Shaping a minibinder against Atg101

The surface this binder covered on autophagy-related protein 101 (Atg101) from Neocallimastigaceae spanned two helices, a stretch of strand and a loop. It mixed hydrophobic side chains with polar groups and exposed backbone. The binder, a helical protein of 71 residues, met it mainly with its third helix and the loop just before it.

Target sequence: MEKQFSLRIESDYSLLPEVVKSVLHTIFFHRIMTLITPVEVQLEYGIQYVKVNDFEIEEIINQKTQQFIELETFKLNKVAKEERIEVRFEKQNFLKNICWEQWNLDFSVKNIDDKQKILTNLEEVLIKISQYANKYKSHIPQLTSQEKNFPYEIVINCDGWNKKLRKMWSSPQLSNK

Starting binder: MSFKEFYKELRKETEKLIKEIKKGDKPIEELEKELKQILEKLKSFDHRQAELYANILDGEFYRAIIFYKNR

Structure prediction before any mutation:
């Protein structure tokens, strides 16, 4: 059975790219098993996170962040917009990947006048991520000699319908990118 | 001393522990005890991000164990 973590993150649209990047980098920092040098990223209001200094990981996080902020949900004229990112860590077996850990990241995007409140909430989220990642490690499988890191997925969900279809049967949702 | 300078010093101490993991001359339990002392010092500093950075050092130590001992 996979371990799951769930976090709620509040943001406005203007800070959303940095909020998403900081959360993803913090998760990956704790699950990348090659030696990496932590690099501090300064946000406003004295808030910092530590990024994964690995070109491939940075590019994937940047691509997924861009994909996330471009979701049609955020273009709607609504008070609050809700969207989800799932981060999955996997282990390759002969014909398939088995998920052993999943992070469920629920973003609530709305107009928030107080930017410091957004970043203070983010700081609390980053602390929770680090606490969960350090406290819960017994489910992490052993890496084989052929593996440097575990396979992973960053899944951008457009709506709850795709999530319901995935639960009903294990077929990919071809209309989702 | 500022938090940034304090963290930098404790990071250097943690890097020494990681080198000891690589050498393999000390029991990991002894190095874990030394790390706990470093993390408690960092958490005792009056700074809102002290726990986050303590968790970062803890994660680096764990990764070093996986990288050097579980190959």
């Amino acid at each position: 059975m996979e371990k799951q973590f769930s976090l709620r993150i509040e943001s406005d649209y203007s800070l959303l790219p940095e909020v998403v990047k900081s959360v993803l980098h913090t998760i990956f920092f704790h699950r990348i098993m090659t030696l990496i040098t932590p690099v501090e990223v300064q946000l406003e209001y004295g808030i910092q996170y530590v990024k994964v200094n690995d070109f491939e990981i940075e590019e994937i996080i940047n691509q997924k962040t861009q994909q996330f902020i471009e979701l049609e949900t955020f273009k709607l004229n609504k008070v609050a917009k809700e969207e989800r990112i799932e981060v999955r860590f996997e282990k390759q077996n002969f014909l398939k990947n088995i998920c052993w850990e999943q992070w469920n990241l629920d973003f609530s995007v709305k107009n928030i006048d107080d930017k410091q409140k957004i970043l203070t909430n983010l700081e609390e989220v980053l602390i929770k991520i680090s606490q969960y990642a350090n406290k819960y490690k017994s489910h992490i499988p052993q890496l084989t000699s052929q593996e440097k890191n575990f396979p992973y997925e960053i899944v951008i969900n457009c709506d709850g319908w795709n999530k319901k279809l995935r639960k009903m049967w294990s077929s990919p949702q071809l209309s989702n990118k | 001393m500022s938090f940034k300078e304090f963290y930098k010093e404790l990071r250097k101490e943690t890097e020494k522990l990681i080198k000891e993991i690589k050498k393999g001359d000390k029991p990991i339990e002894e190095l874990e005890k030394e790390l706990k002392q470093i993390l408690e010092k960092l958490k005792s500093f009056d700074h809102r991000q002290a726990e986050l950075y303590a968790n970062i050092l803890d994660g680096e130590f764990y990764r070093a164990i996986i990288f050097y001992k579980n190959r």

All structures and outcomes here came from computational prediction, and real binding may differ. Each trial made one replacement in the current lead, the best design up to that point, beginning with the starting binder.

The first trial was F67W, near the end of the binder's third helix, where the phenylalanine rested against T34 and L35 of the target loop. Computed binding went down. The tryptophan kept L35 but lost T34, and although binder R63 gained a hydrogen bond to the backbone of target T34, binder E60 slipped off target F29 and binder Y68 off L35. The larger ring probably fitted the loop less well and shifted its neighbors.

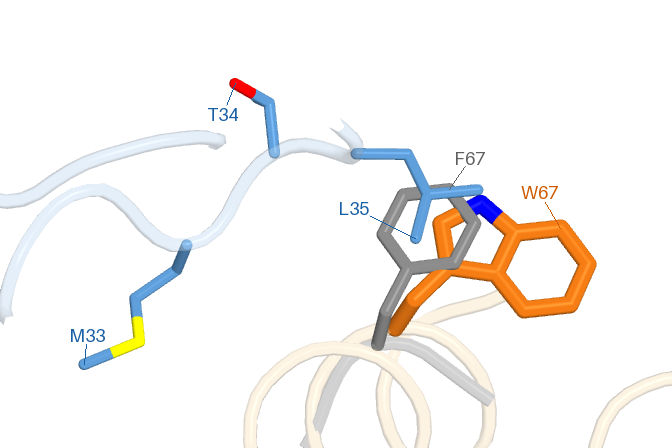
F67W beside target M33, T34 and L35, with the old side chain in gray, the new one in orange and target residues in blue. These views use one predicted model apiece and draw its polar contacts as dashes; a bond that most other predictions lack is treated as absent in the text.

A64E changed an alanine on the same helix that only grazed target L35. The predicted loss was large. The glutamate reached L35, but binder Y68 lost its contact with that leucine, and binder R63 its contact with target T34. A charged group is a poor partner for leucine, and the longer side chain may also have crowded the loop.

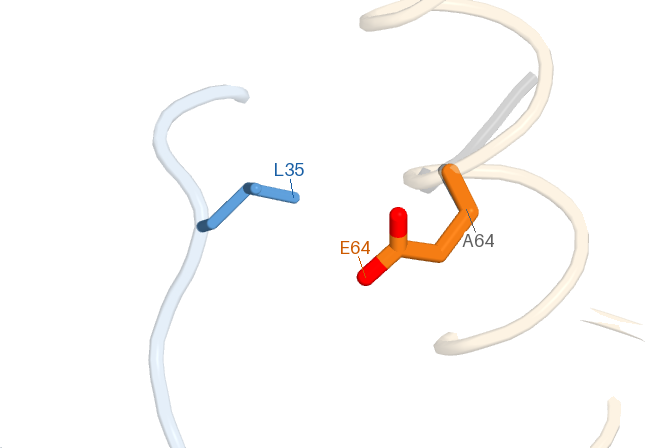
A64E next to target L35.

Early in the third helix, binder E51 lay against target I127 and Q131 and hydrogen-bonded to the latter. Reversing its charge with E51R was predicted to be neutral. The arginine stayed on I127 and gave up Q131 for a salt bridge with target E124. One polar interaction seems to have paid for the other, and the current lead kept its glutamate.

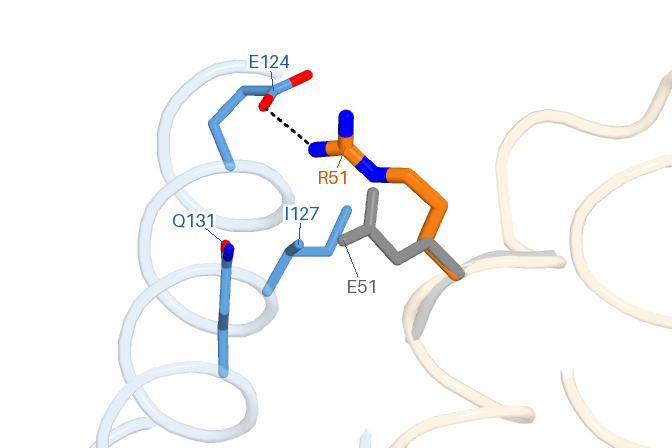
E51R with target E124, I127 and Q131.

F67M put a flexible hydrophobic chain in place of the binder ring that touched target T34 and L35. This was expected to hurt. The methionine kept both partners and added target M33, so the contacts alone did not explain the result. Together with the tryptophan, it suggested that the size and flat shape of phenylalanine mattered more than hydrophobicity alone.

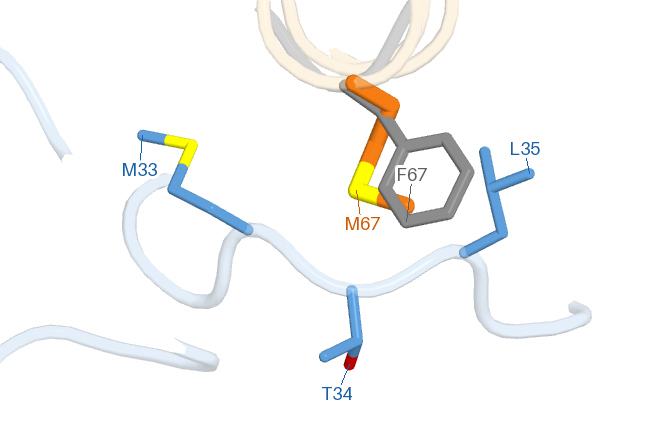
F67M among target M33, T34 and L35.

The same phenylalanine, still against target T34 and L35, was next exchanged in F67P. Predicted affinity decreased sharply. The proline made no lasting contact with the target, and binder E60, R63 and Y68 lost their contacts with target F29, I36 and L35, respectively. Proline cannot donate a helical backbone hydrogen bond, so it probably distorted the end of the helix as well as removing the ring.

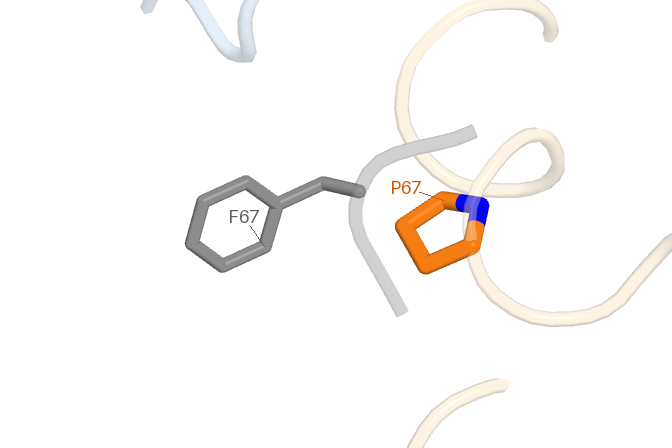
F67P, with the old binder laid onto the new pose and no target residue near enough to draw.

N55I came in the middle of the interface, where the binder's asparagine touched target S130 and its backbone hydrogen-bonded to target N134. The replacement was predicted to be strongly deleterious. Isoleucine kept S130 but not the bond to N134. Binder Y53 gained a hydrogen bond to target E40, while binder Q49 lost its backbone bond to target Q48 and its packing against target E123, and binder L52 left target L126. A side chain that branches so close to the backbone may have been awkward here, nudging the start of the helix out of place.

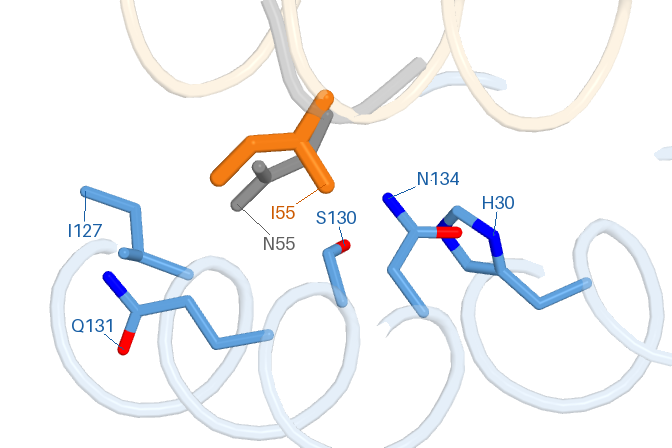
N55I with target H30, I127, S130, Q131 and N134.

In the loop before the third helix, binder R48 hydrogen-bonded to the backbone of target Y45 and G46 and formed a salt bridge with target E123. With R48K, computed binding hardly moved. The lysine kept the bond to Y45 and lay against target I47 and E123, without the salt bridge or the bond to G46. Another long, positive side chain apparently served about as well, and the arginine stayed.

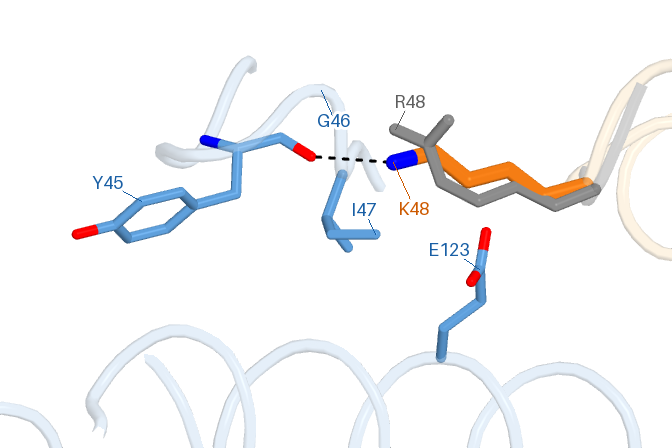
R48K near target Y45, G46, I47 and E123.

Y68G removed a tyrosine at the far end of the binder's helix whose only target partner was L35. The result was a large predicted loss. Glycine made no persistent contact, and the rest of the interface was unchanged. The ring probably helped to cover the hydrophobic leucine, although glycine's tendency to loosen a helix may also have contributed.

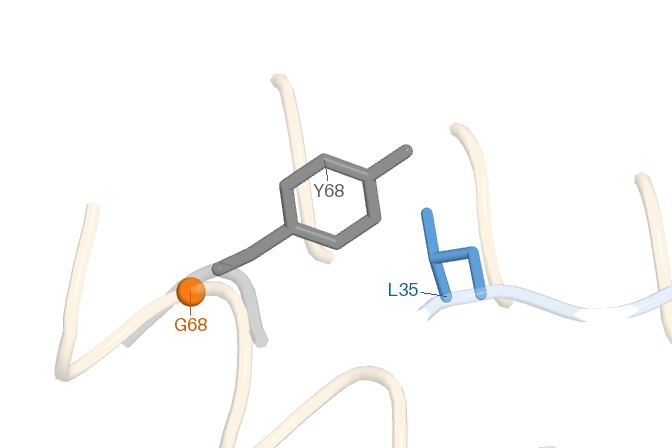
Y68G beside target L35.

N55Y returned to the binder asparagine that touched target S130 and bonded through its backbone to target N134. Predicted affinity stayed about level, and the replacement was not kept. The tyrosine spread across target S130, Q131 and N134, while the backbone bond disappeared, as did the hydrogen bond from binder E51 to Q131. Since tyrosine and isoleucine both gave up the backbone bond, that loss alone could not explain their different outcomes. The site seemed to tolerate bulk, which made isoleucine's branching the likelier problem.

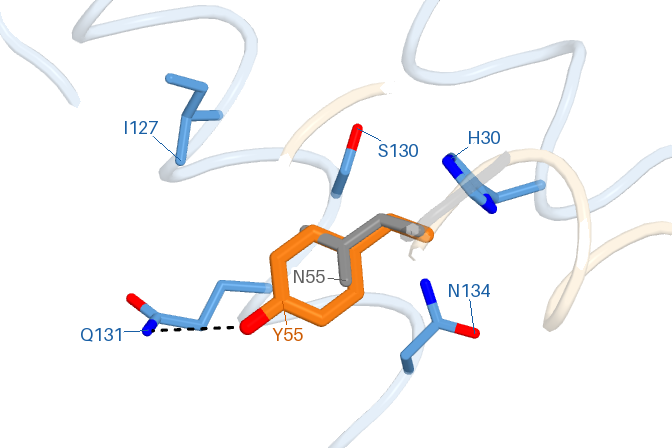
N55Y with target H30, I127, S130, Q131 and N134.

Binder Q49, in the loop, touched target Q48 and E123, hydrogen-bonding to the backbone of the first and the side chain of the second. Q49R brought neither a predicted gain nor a loss. The arginine stayed against Q48, left E123 and bonded to the backbone of target G46. Binder Y7 and Y53 picked up target E40 and V50, respectively, while binder E60 lost target F29. These exchanges appeared to cancel, and the glutamine remained.

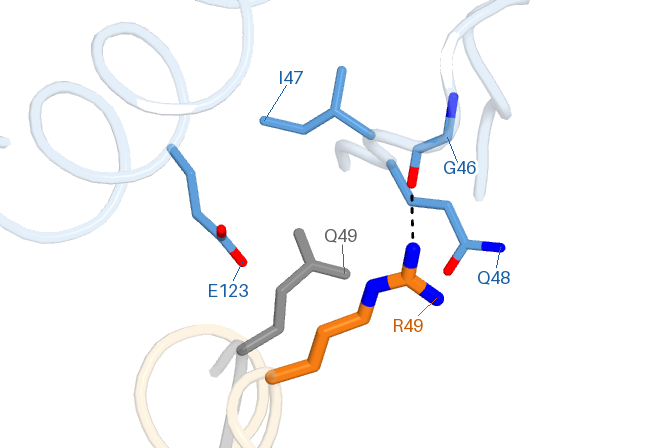
Q49R with target G46, I47, Q48 and E123.

G59T added a side chain midway along the third helix, where the binder's glycine made only glancing contact with target H30 and N134. Computed binding went up, and this design became the current lead. The threonine nestled against target F29 and H30 and hydrogen-bonded to both H30 and N134. It probably filled a small gap between the two target helices, with a methyl group suited to packing and a hydroxyl suited to the polar residues on either side.

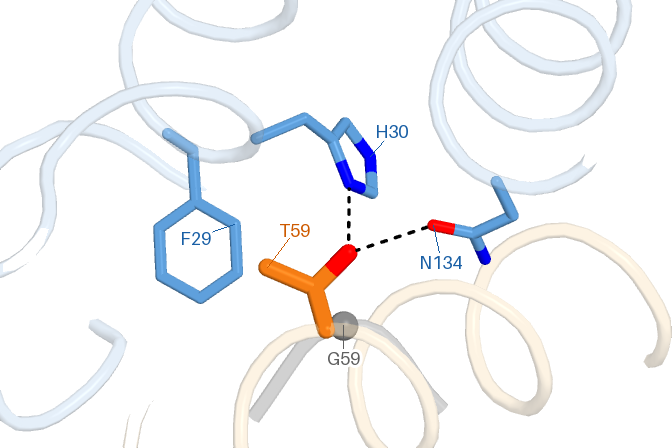
G59T with target F29, H30 and N134.

Y62F took the hydroxyl off a binder ring that lay against target M33 and K137. It was predicted to be neutral and was not carried forward. The phenylalanine kept both contacts and added target I140. The ring appeared to do the work at this position, with little need for the hydroxyl.

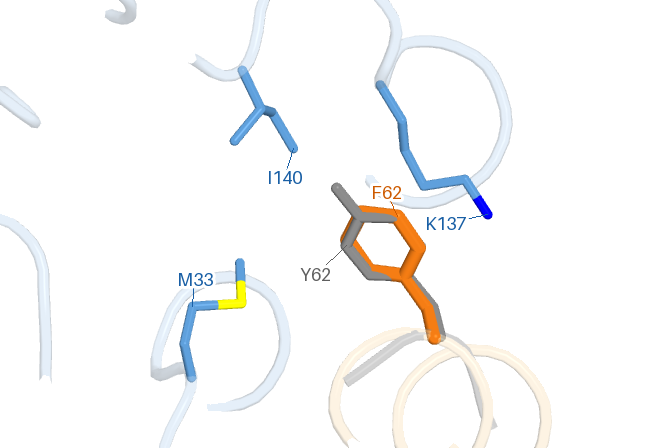
Y62F beside target M33, K137 and I140.

T59K replaced the binder's new threonine, which touched target F29 and H30 and hydrogen-bonded to H30 and N134. This was expected to hurt badly. Lysine still met F29 and H30, but it bonded to the backbone of H30 and no longer to N134. Binder N55 also lost a packing contact with target N134, and binder Y62 lost target M33. A gap that suited threonine was probably too tight for a long, charged chain.

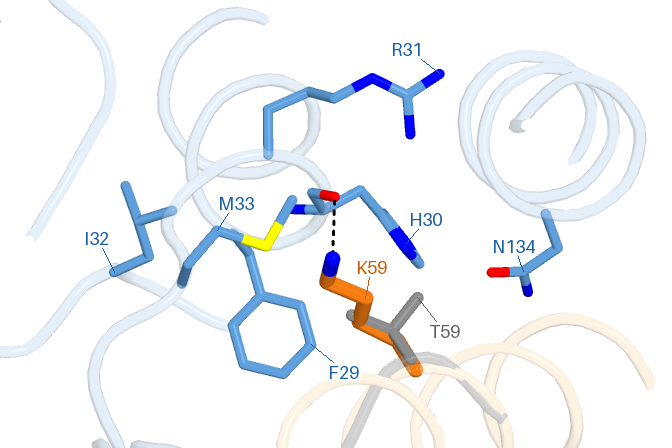
T59K with target F29, H30, R31, I32, M33 and N134.

In the binder's tail, N70 just brushed target L143. N70I left computed binding essentially unchanged and was not adopted. The isoleucine was no more engaged with L143 than the asparagine had been, so it was probably too far away for its hydrophobicity to count.

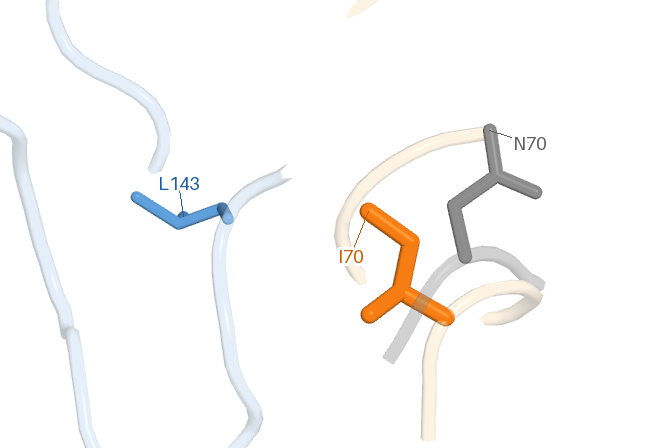
N70I near target L143.

L52Y enlarged a leucine near the start of the binder's third helix, which in the current lead touched only target I127. Predicted affinity increased, and the design, now carrying both G59T and L52Y, became the current lead. The tyrosine lay against target T26, Y49, L126 and I127 and hydrogen-bonded to T26 and the backbone of target V50. Binder Y53 gained contact with V50, while binder Q49 lost its hydrogen bond to target E123. The longer ring seemed to fill a pocket that leucine had only entered, delivering a hydroxyl to polar partners at the far end.

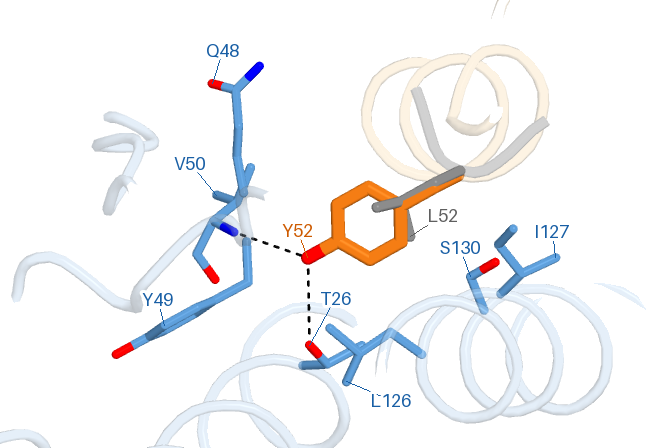
L52Y with target T26, Q48, Y49, V50, L126, I127 and S130.

N70G removed the side chain from the binder's tail asparagine, which by then had no stable target contact. The predicted effect was negligible, and the current lead stood. Glycine made no contact either, though binder R63 picked up target F29. As with isoleucine, the position appeared to lie outside the working interface.

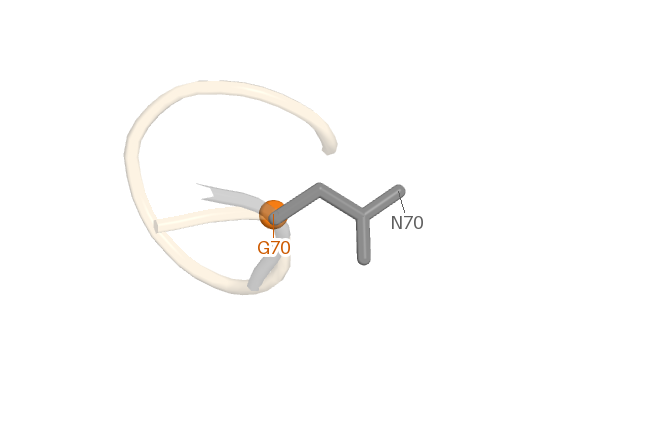
N70G, with no target residue near enough to draw.

Y52H put a smaller ring in place of the binder tyrosine that touched target T26, Y49, L126 and I127 and bonded to T26 and the V50 backbone. It was predicted to be deleterious. Histidine lost all of those contacts and hydrogen-bonded to target S130 instead, while binder N55 and D58 lost their hydrogen bonds to target S130 and N134, respectively. It was probably too short to span the pocket and too polar for its hydrophobic lining.

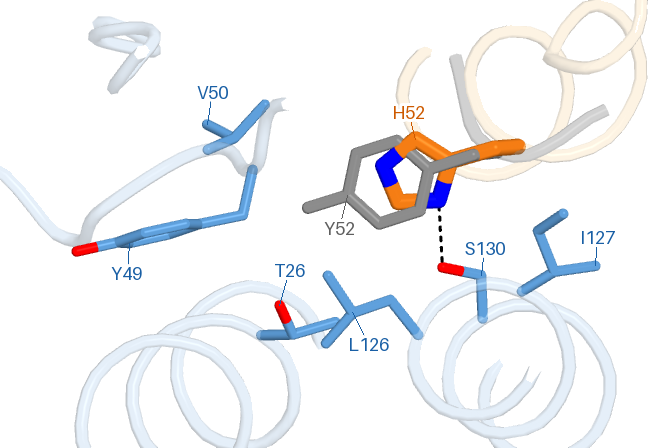
Y52H with target T26, Y49, V50, L126, I127 and S130.

Y62F was tried again, now with Y52 in the binder, and the original ring still lay against target M33 and K137. Computed binding was again about the same, so the tyrosine stayed. Phenylalanine once more kept both partners and added target I140, supporting the view that the hydroxyl was dispensable.

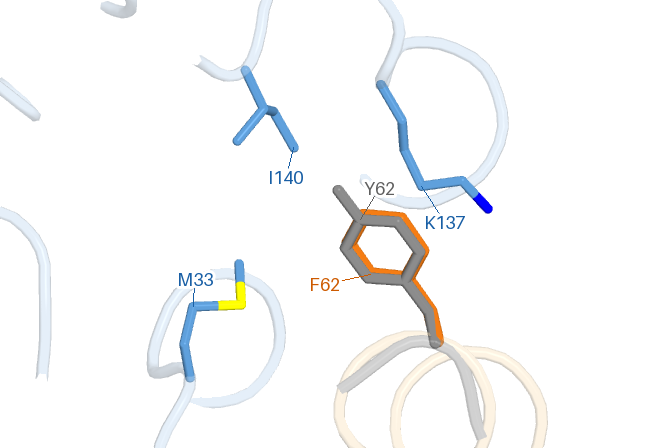
Y62F in the Y52 design, with target M33, K137 and I140.

The best design overall was the starting binder with G59T and L52Y. Its predicted binding was far better than at the start, and its interface was modelled with confidence.

Final binder: MSFKEFYKELRKETEKLIKEIKKGDKPIEELEKELKQILEKLKSFDHRQAEYYANILDTEFYRAIIFYKNR

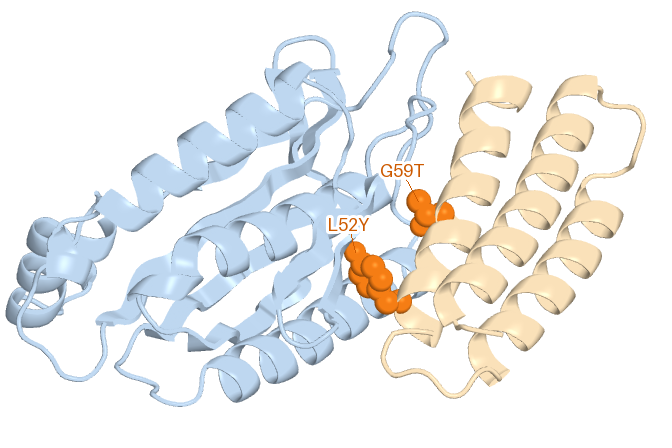
The final complex, with the target in pale blue, the binder in pale orange and the replaced side chains, Y52 and T59, as orange spheres.

The predictions favored a binder whose third helix filled two spaces on this target. Binder position 52 did best with tyrosine, long enough to cover target L126 and I127 and bond to target T26 and V50, where leucine and histidine fell short. Position 59 did best with a small hydroxyl-bearing side chain, threonine, between target F29, H30 and N134, and did poorly with lysine. Around target L35, the predictions favored phenylalanine at binder position 67, tyrosine at 68 and a small alanine at 64. They argued against tryptophan, methionine and especially proline at 67, glycine at 68 and glutamate at 64.

Elsewhere the predictions allowed more freedom. Binder position 55 accepted asparagine or tyrosine but not isoleucine, 62 took either tyrosine or phenylalanine, and 48, 49 and 51 each tolerated another long polar side chain, while 70 mattered little. Binder I56, R63 and I66 also sat in the interface but were never varied. Overall, the predictions favored side chains that fitted a gap and met its polar groups without displacing their neighbors.